Designing a minibinder against a Mesorhizobium GIY-YIG nuclease

A phenylalanine in a loop is the only aromatic residue on the surface we are considering, part of a GIY-YIG nuclease family protein from an unclassified Mesorhizobium. Every structure and binding effect described here is a computed prediction, not a measurement.

The target, possibly one domain of the protein, reads: MTGFIYAIESGGRIKLGYSKKPNVRLNKIASDTPFPCVLLGYWPGTVADELDVHAKFHECRTRGEWFMVTEPLLAFIAANVIPVPASTKLSESSNIFKRWRAVSGFKQKAAAKACGVDRLTWWRWENDASKVAVELLSTVEAVTGIPRRVLRPDIFTPSSMQDQTP

The starting 77-residue minibinder reads: SMINIYIRRGFRMIRRLLRRASPKTARKVRRERRKLRRIRRRARRARTPEERSEVLRQAIIGLYNLLVIKRAIDAEQ

The predicted pose of the binder on its target:
């Protein structure tokens, strides 16, 4: 069965998975996680190949298909990916504000005005340079429809494990 | 710390790659060196767990980009 093995970085961990459509899969993963996601890349493979990769890096496995980042794992991914990836963060797929603007059609200035902030503040949200201030959560939630637990997972996530750095 | 480990590995990789790189790929390596210097400055300033997690993420991506450049350099051999 023709498909792709993909590698995604999120929250200081790497997901190794299989998909016939890795870009579509990235969008689903990004919508299901409160953290930004970066597609490291993908390469051709089968479900059997995915199992082999999971077995190869079993010592790094943390939960499900997520793995601790190690240099051997990064080197393996870098050696296999196609195309040779640009170093860009996939802001479109990992940043919720860029995704919202793409769907809604708002330009940055208009989105900022709707939230009562200047364009530079909105740009900082889109580029992971700042977080939405607690005082603005109700406004941003009302304007964008993005739930506050997604806007500020550091505040509204029930687990204290976010306070511990691996 | 893991941040410092990745930063040190990144600079070590940069030195090795610059000895082997063509002029074209050397420019790519120097660009990654500038990024890594910024990450190191952020690491020195990072205080909260959130700040440290973001710096760690940046260091990881930086090392990954260097490994991709290394693959391109190895292919030129």
């Amino acid at each position: 069965m023709t498909g792709f093995i993909y590698a995604i970085e999120s929250g200081g961990r790497i997901k190794l998975g299989y998909s016939k459509k890795p870009n579509v899969r990235l969008n689903k993963i990004a919508s299901d996680t409160p953290f930004p996601c970066v597609l490291l890349g993908y390469w051709p493979g089968t479900v059997a190949d995915e199992l082999d990769v999971h077995a190869k890096f079993h010592e790094c496995r943390t939960r499900g298909e997520w793995f601790m980042v190690t240099e051997p794992l990064l080197a393996f991914i870098a050696a296999n990916v196609i195309p040779v990836p640009a170093s860009t963060k996939l802001s479109e797929s990992s940043n919720i504000f860029k995704r919202w603007r793409a769907v809604s059609g708002f330009k940055q200035k208009a989105a900022a005005k709707a939230c009562g902030v200047d364009r530079l503040t909105w740009w900082r949200w889109e580029n992971d340079a700042s977080k939405v201030a607690v005082e603005l959560l109700s406004t941003v939630e009302a304007v964008t429809g993005i739930p506050r637990r997604v806007l500020r997972p550091d505040i509204f996530t029930p687990s204290s494990m976010q306070d511990q750095t691996p | 710390s893991m941040i410092n480990i990745y930063i040190r590995r990144g600079f070590r990789m940069i030195r090795r790659l610059l000895r082997r790189a063509s002029p074209k790929t050397a420019r790519k390596v120097r660009r990654e060196r500038r990024k890594l210097r910024r990450i190191r400055r952020r690491a020195r300033r990072a205080r909260t767990p959130e700040e440290r997690s973001e710096v760690l993420r940046q260091a990881i991506i930086g090392l990954y980009n260097l490994l991709v450049i290394k693959r391109a350099i190895d292919a030129e051999q």

This start has no reliable modelled position on the target. Each round edits the best design so far, which we call the parent. Edited positions belong to the binder and lie in its third helix unless noted.

1. Hypothetically, would N65L make this binder worse at binding the target, or better? Worse, by prediction. Leucine replaces a polar amide with hydrocarbon, but neither version settles convincingly on the target, so there are no contacts to explain the result. Asn65 stays.

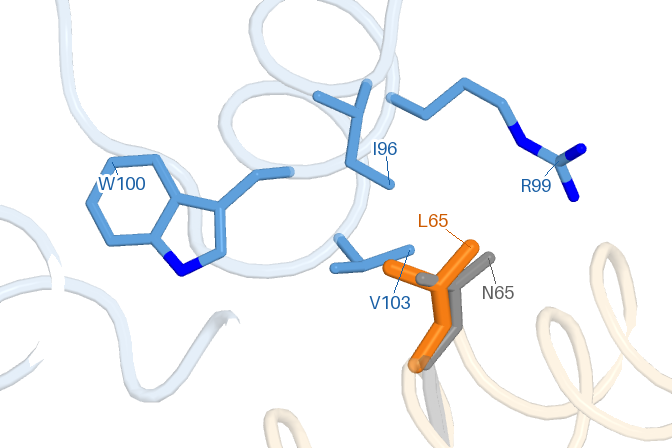
N65L near target Ile96, Arg99, Trp100 and Val103, with the old side chain gray, the new one orange and target residues blue. In every panel, a dashed line is a polar contact in that particular model; the discussion ignores those that don't recur across predictions.

2. How should we characterise the outcome of V68L? Predicted binding improves, and the edit is kept. The binder now takes a credible position, with Leu68 against Ala78 in a target helix. Leucine's extra reach plausibly helps it meet that short methyl side chain.

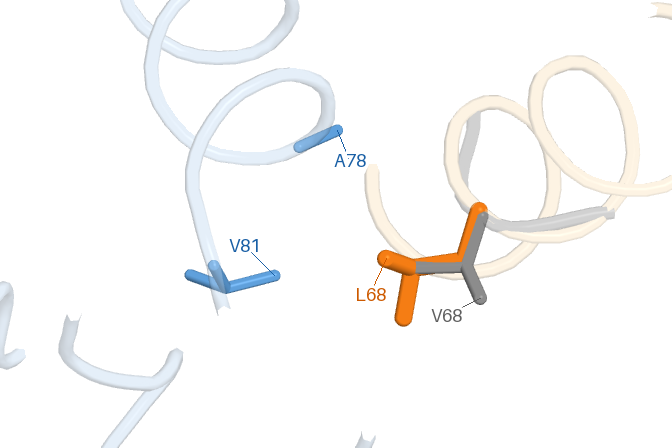
V68L beside target Ala78 and Val81.

3. Would a variant with Y64I and R71L be predicted to bind more weakly than the parent, or more strongly? Much more weakly, in the model, so we discard it. The parent's Tyr64 lies against target Leu40, Leu74, Ile77, Ala78 and Leu90, and hydrogen-bonds to the Leu40 backbone. Its Arg71 touches target Ala79 and bonds to the backbone of Ala78 and Val81. The replacements offer neither a ring nor side-chain hydrogen bonds, and no dependable placement survives. Either edit could be responsible.

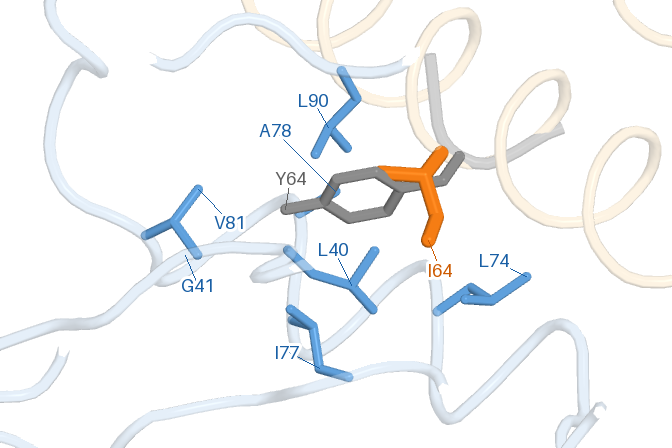
Y64I among target Leu40, Leu74, Ile77, Ala78 and Leu90.

4. Is L67M with R71Y an improvement or a regression? A predicted regression, and the parent stands. Met67 retains leucine's contacts with target Leu74 and Ala75 and adds Glu71. Tyr71 still meets target Ala79 but lacks arginine's backbone bonds, while the binder shifts and its Tyr64 leaves target Leu90. The missing bonds are a plausible cause, though the edits are not separated.

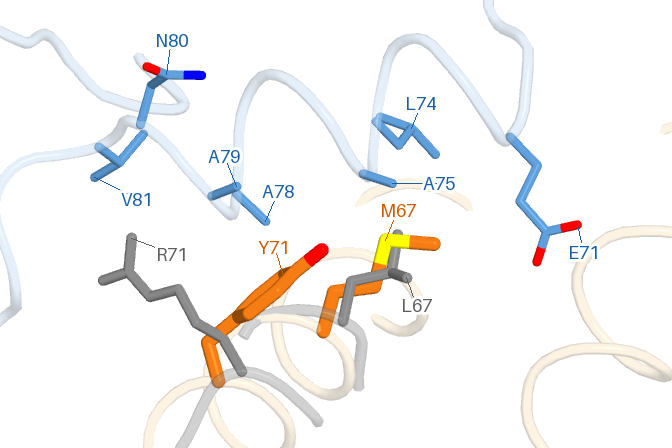
L67M and R71Y with target Glu71, Leu74, Ala75, Ala78, Ala79 and Val81.

5. In what direction, if any, would Y64F move binding? Upward, in the model, giving a new parent. Removing the hydroxyl costs the bond to the target's Leu40 backbone, and the Leu90 contact goes as the binder shifts. The ring still rests on Leu40, Leu74, Ile77 and Ala78. Perhaps this greasy patch suits a wholly nonpolar ring better, since a hydroxyl must shed water to enter.

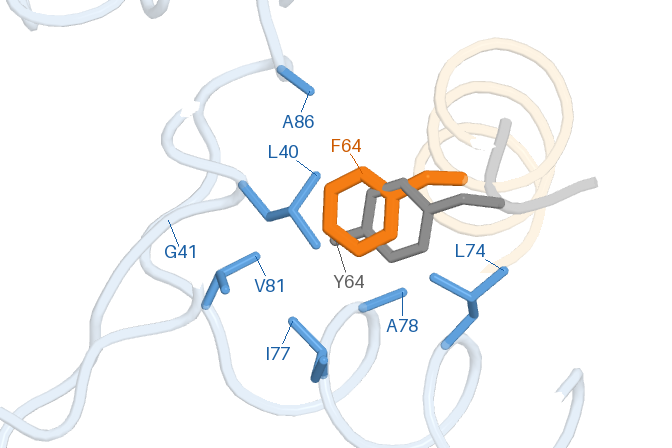
Y64F against target Leu40, Leu74, Ile77 and Ala78.

6. Is the binder improved by R57F and R71Q? It appears not: predicted binding worsens sharply, and both are dropped. The parent's Arg57 lies along target strand residues Glu9 and Val38, while Arg71 bonds to the backbone of Ala78, Ala79 and Val81. The variant cannot be placed with confidence. Shorter, neutral glutamine may be a poor partner for those backbone oxygens, but Phe57 could also be at fault.

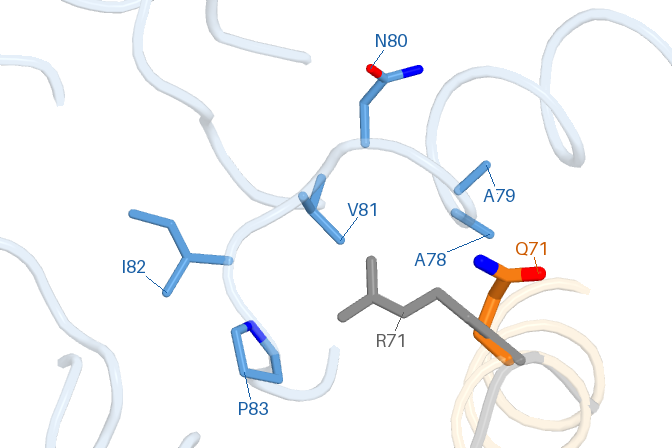
R71Q near target Ala78, Ala79 and Val81.

7. Would I60K with F64M make binding worse or better? Far worse, by prediction, so neither is retained. Ile60 had nestled against target Gly12, Val69 and Leu74, beside the patch covered by Phe64. The variant has no trustworthy binding position. A charge in nonpolar surroundings and a flexible chain in place of a ring could each contribute.

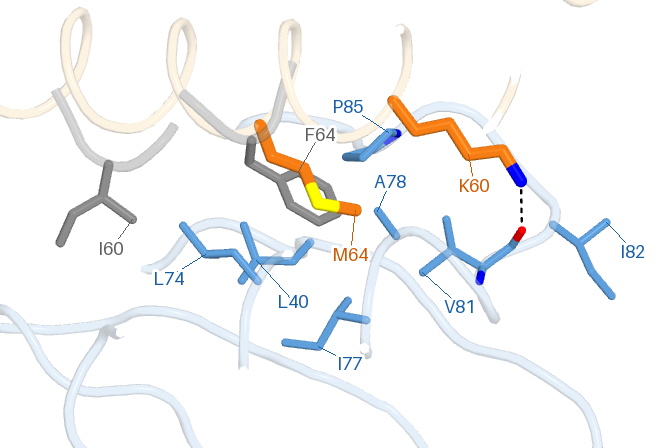
The F64M half of the I60K and F64M pair, near target Leu40, Leu74, Ile77 and Ala78.

8. What becomes of binding with S53Q and E54A? It is predicted to improve, and both carry forward. Ser53 only grazes the target's loop phenylalanine, Phe35, whereas the longer Gln53 rests against both Phe35 and Gly11. Position 54 makes no lasting contact either way. Glutamine's reach may explain the gain, but so may alanine's preference for helices.

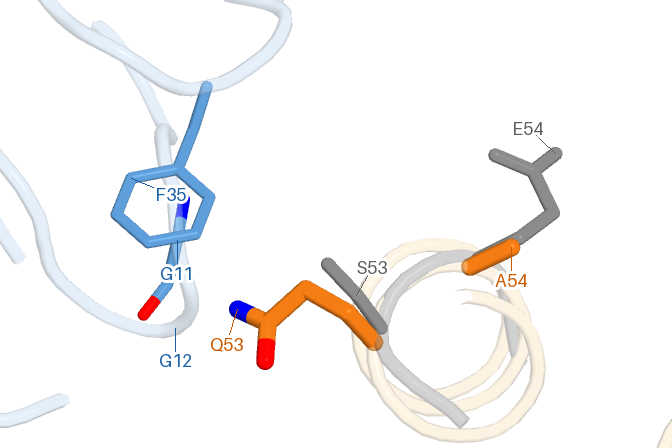
S53Q and E54A with target Gly11, Gly12 and Phe35.

9. Would the L68F variant be expected to bind more weakly or more strongly? More weakly, the model suggests, so Leu68 stays. Leucine touches target Ala78, while the ring meets Val81 instead. Together with the earlier valine, this suggests a spot that suits a medium-sized side chain.

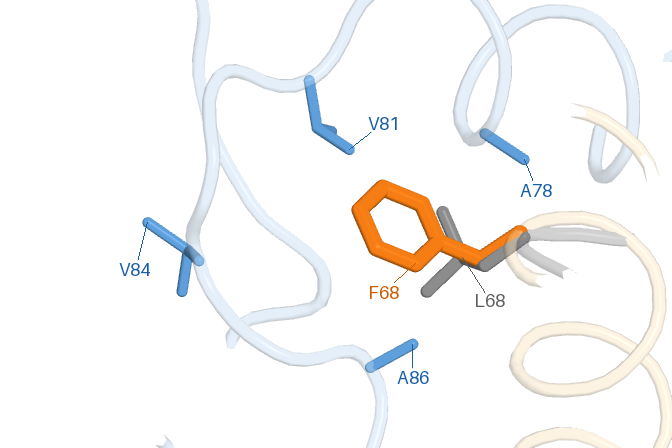
L68F near target Ala78 and Val81.

10. Are I61W and F64Y together an improvement or a regression? A regression in predicted binding, and we leave them behind. Ile61 touches target Val38; Trp61 extends to Leu39 and Leu40 and hydrogen-bonds to Glu9. Tyr64 regains its Leu40 backbone bond. Binder Arg57 trades packing on target Glu9 for a salt bridge and bonds to the Pro36 backbone, but Gln53 leaves target Phe35 and Leu56 leaves Gly12. Those losses, or the returning hydroxyl, may outweigh the new bonds.

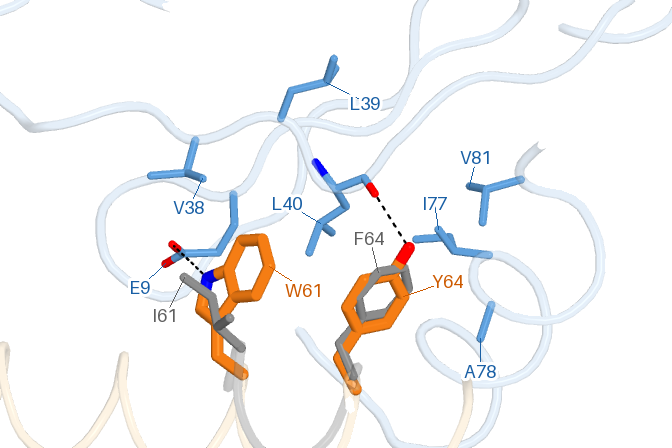
I61W and F64Y with target Glu9, Val38, Leu39, Leu40, Ile77 and Ala78.

11. Which way, if any, would R57Y move binding? Steeply downward, by prediction, so the parent remains. Like arginine, tyrosine touches target Glu9, but it exchanges Val38 for Pro36. The binder shifts, and its Leu56 loses target Gly12. A rigid ring may fit poorly where a flexible chain could bend.

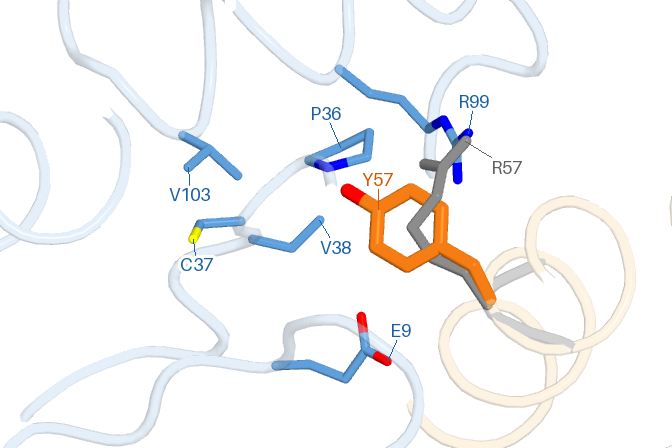
R57Y near target Glu9, Pro36 and Val38.

12. Is the binder improved by R57S and L67F? It appears so in the model, and this becomes the parent. Ser57 replaces arginine's packing on target Glu9 and Val38 with a hydrogen bond to Glu9. Phe67 keeps target Leu74 and Ala75 and also reaches Glu71, although binder Ile60 loses Leu74. A compact hydrogen-bond donor and a broader nonpolar face could both help; we cannot divide the credit.

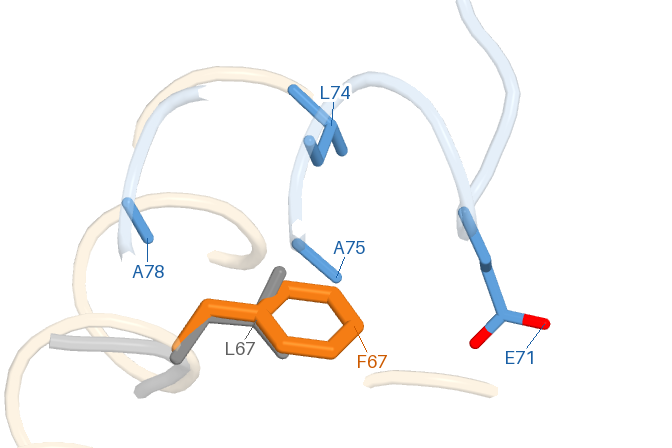
L67F along target Glu71, Leu74, Ala75 and Ala78.

13. Would Y6R, in the first helix, together with F64V make binding worse or better? Much worse, as computed, and both are discarded. Arg6 preserves tyrosine's contact and backbone hydrogen bond with target Val69. Val64 keeps target Leu40 but loses Leu74, Ile77 and Ala78. That uncovered patch makes valine the likelier cause, although this round does not isolate it.

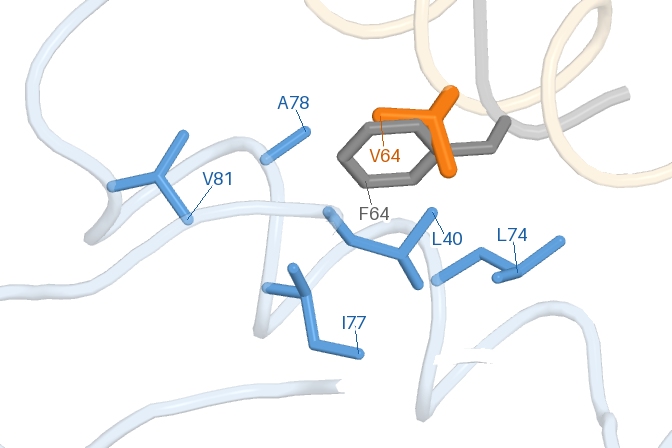
F64V with target Leu40, Leu74, Ile77 and Ala78.

14. How should we characterise R9E, in the first helix, combined with I61L? Predicted binding is about unchanged, and the parent stays. Arg9's salt bridge with target Glu71 gives way to neighbouring negative charges, though the side chains still touch. Leu61 loses isoleucine's contact with target Val38 and only brushes Leu40. Both changes look costly, so the contacts do not explain the tie.

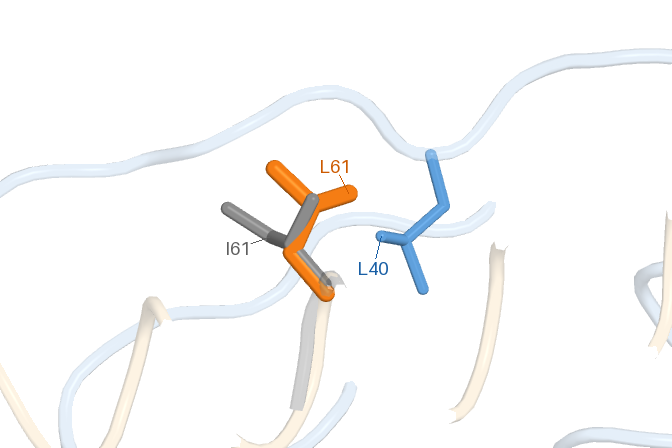
I61L beside target Leu40.

15. Would the L63V and F67Y variant be predicted to bind more weakly or more strongly? Probably neither; the predictions are roughly equal, so we keep the parent. Val63 touches target Leu74 as leucine does. Tyr67 swaps packing on target Glu71 for a hydrogen bond, keeps Leu74 and Ala75, and adds Ala78. Binder Ser57 gains a bond to the target's Gly12 backbone, and Ile60 regains Leu74. These additions bring no evident net gain, perhaps because polar groups bond equally well to water.

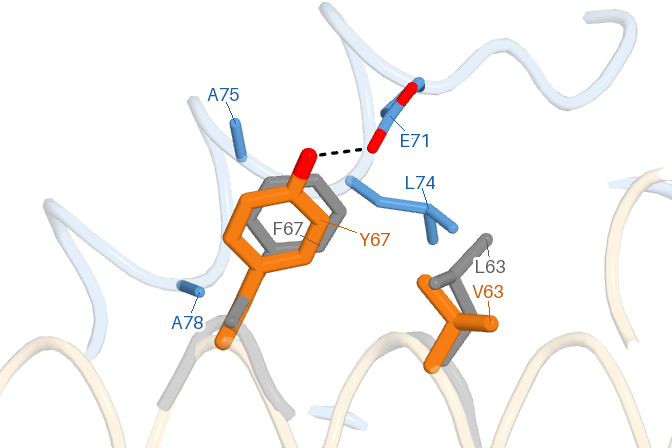
L63V and F67Y with target Glu71, Leu74, Ala75 and Ala78.

16. Is F64R an improvement or a regression? A large predicted regression, and Phe64 stays. The binder adopts a different position, with Arg64 touching target Ala78 and bonding to the Val81 backbone, but abandoning Leu40, Leu74 and Ile77. A charged side chain seems unable to replace the ring on this nonpolar surface.

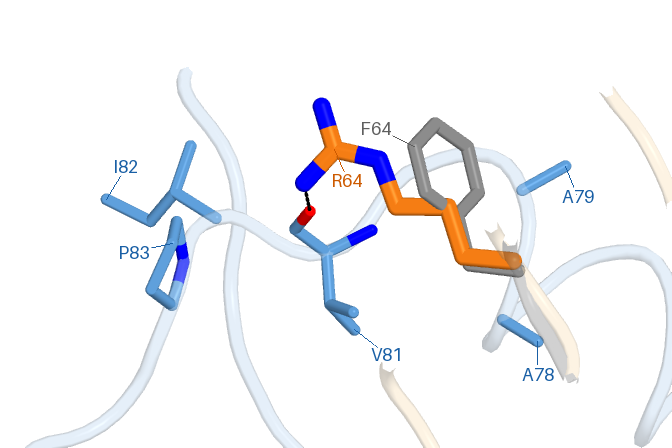
F64R near target Ala78 and Val81.

The best design comes from round 12 and carries S53Q, E54A, R57S, Y64F, L67F and V68L. Its modelled interface is confident, and its predicted binding is far better than the start's.

Its sequence is: SMINIYIRRGFRMIRRLLRRASPKTARKVRRERRKLRRIRRRARRARTPEERQAVLSQAIIGLFNLFLIKRAIDAEQ

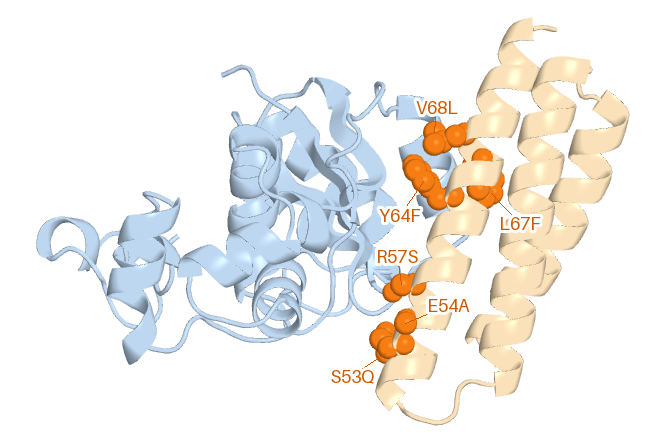
The final complex, with the target pale blue, the binder pale orange and side chains that differ from the start as orange spheres.

What does this target want? The predictions favor a nonpolar helix face centred on binder Phe64, covering target Leu40, Leu74, Ile77 and Ala78. Tyrosine serves less well there and arginine far less well, while isoleucine, methionine and valine appear only in paired edits that fare badly. Leu68 is preferred to valine or phenylalanine beside target Ala78. Binder Leu56, Ile60, Ile61, Leu63 and Phe67 extend this face, with valine at 63 and tyrosine at 67 tolerated together.

At the edges, the predictions favor keeping binder Arg71 for the backbone of target residues 78, 79 and 81, though it is never replaced alone. The best design also puts a small donor, Ser57, at target Glu9, and Gln53 against target Phe35 and Gly11, bonding to the latter's backbone. From the first helix, Tyr6 meets target Val69, and Arg9 makes a seemingly dispensable salt bridge with target Glu71. The models argue against rings at 57, charges in the nonpolar centre, and assuming that extra hydrogen bonds mean tighter predicted binding.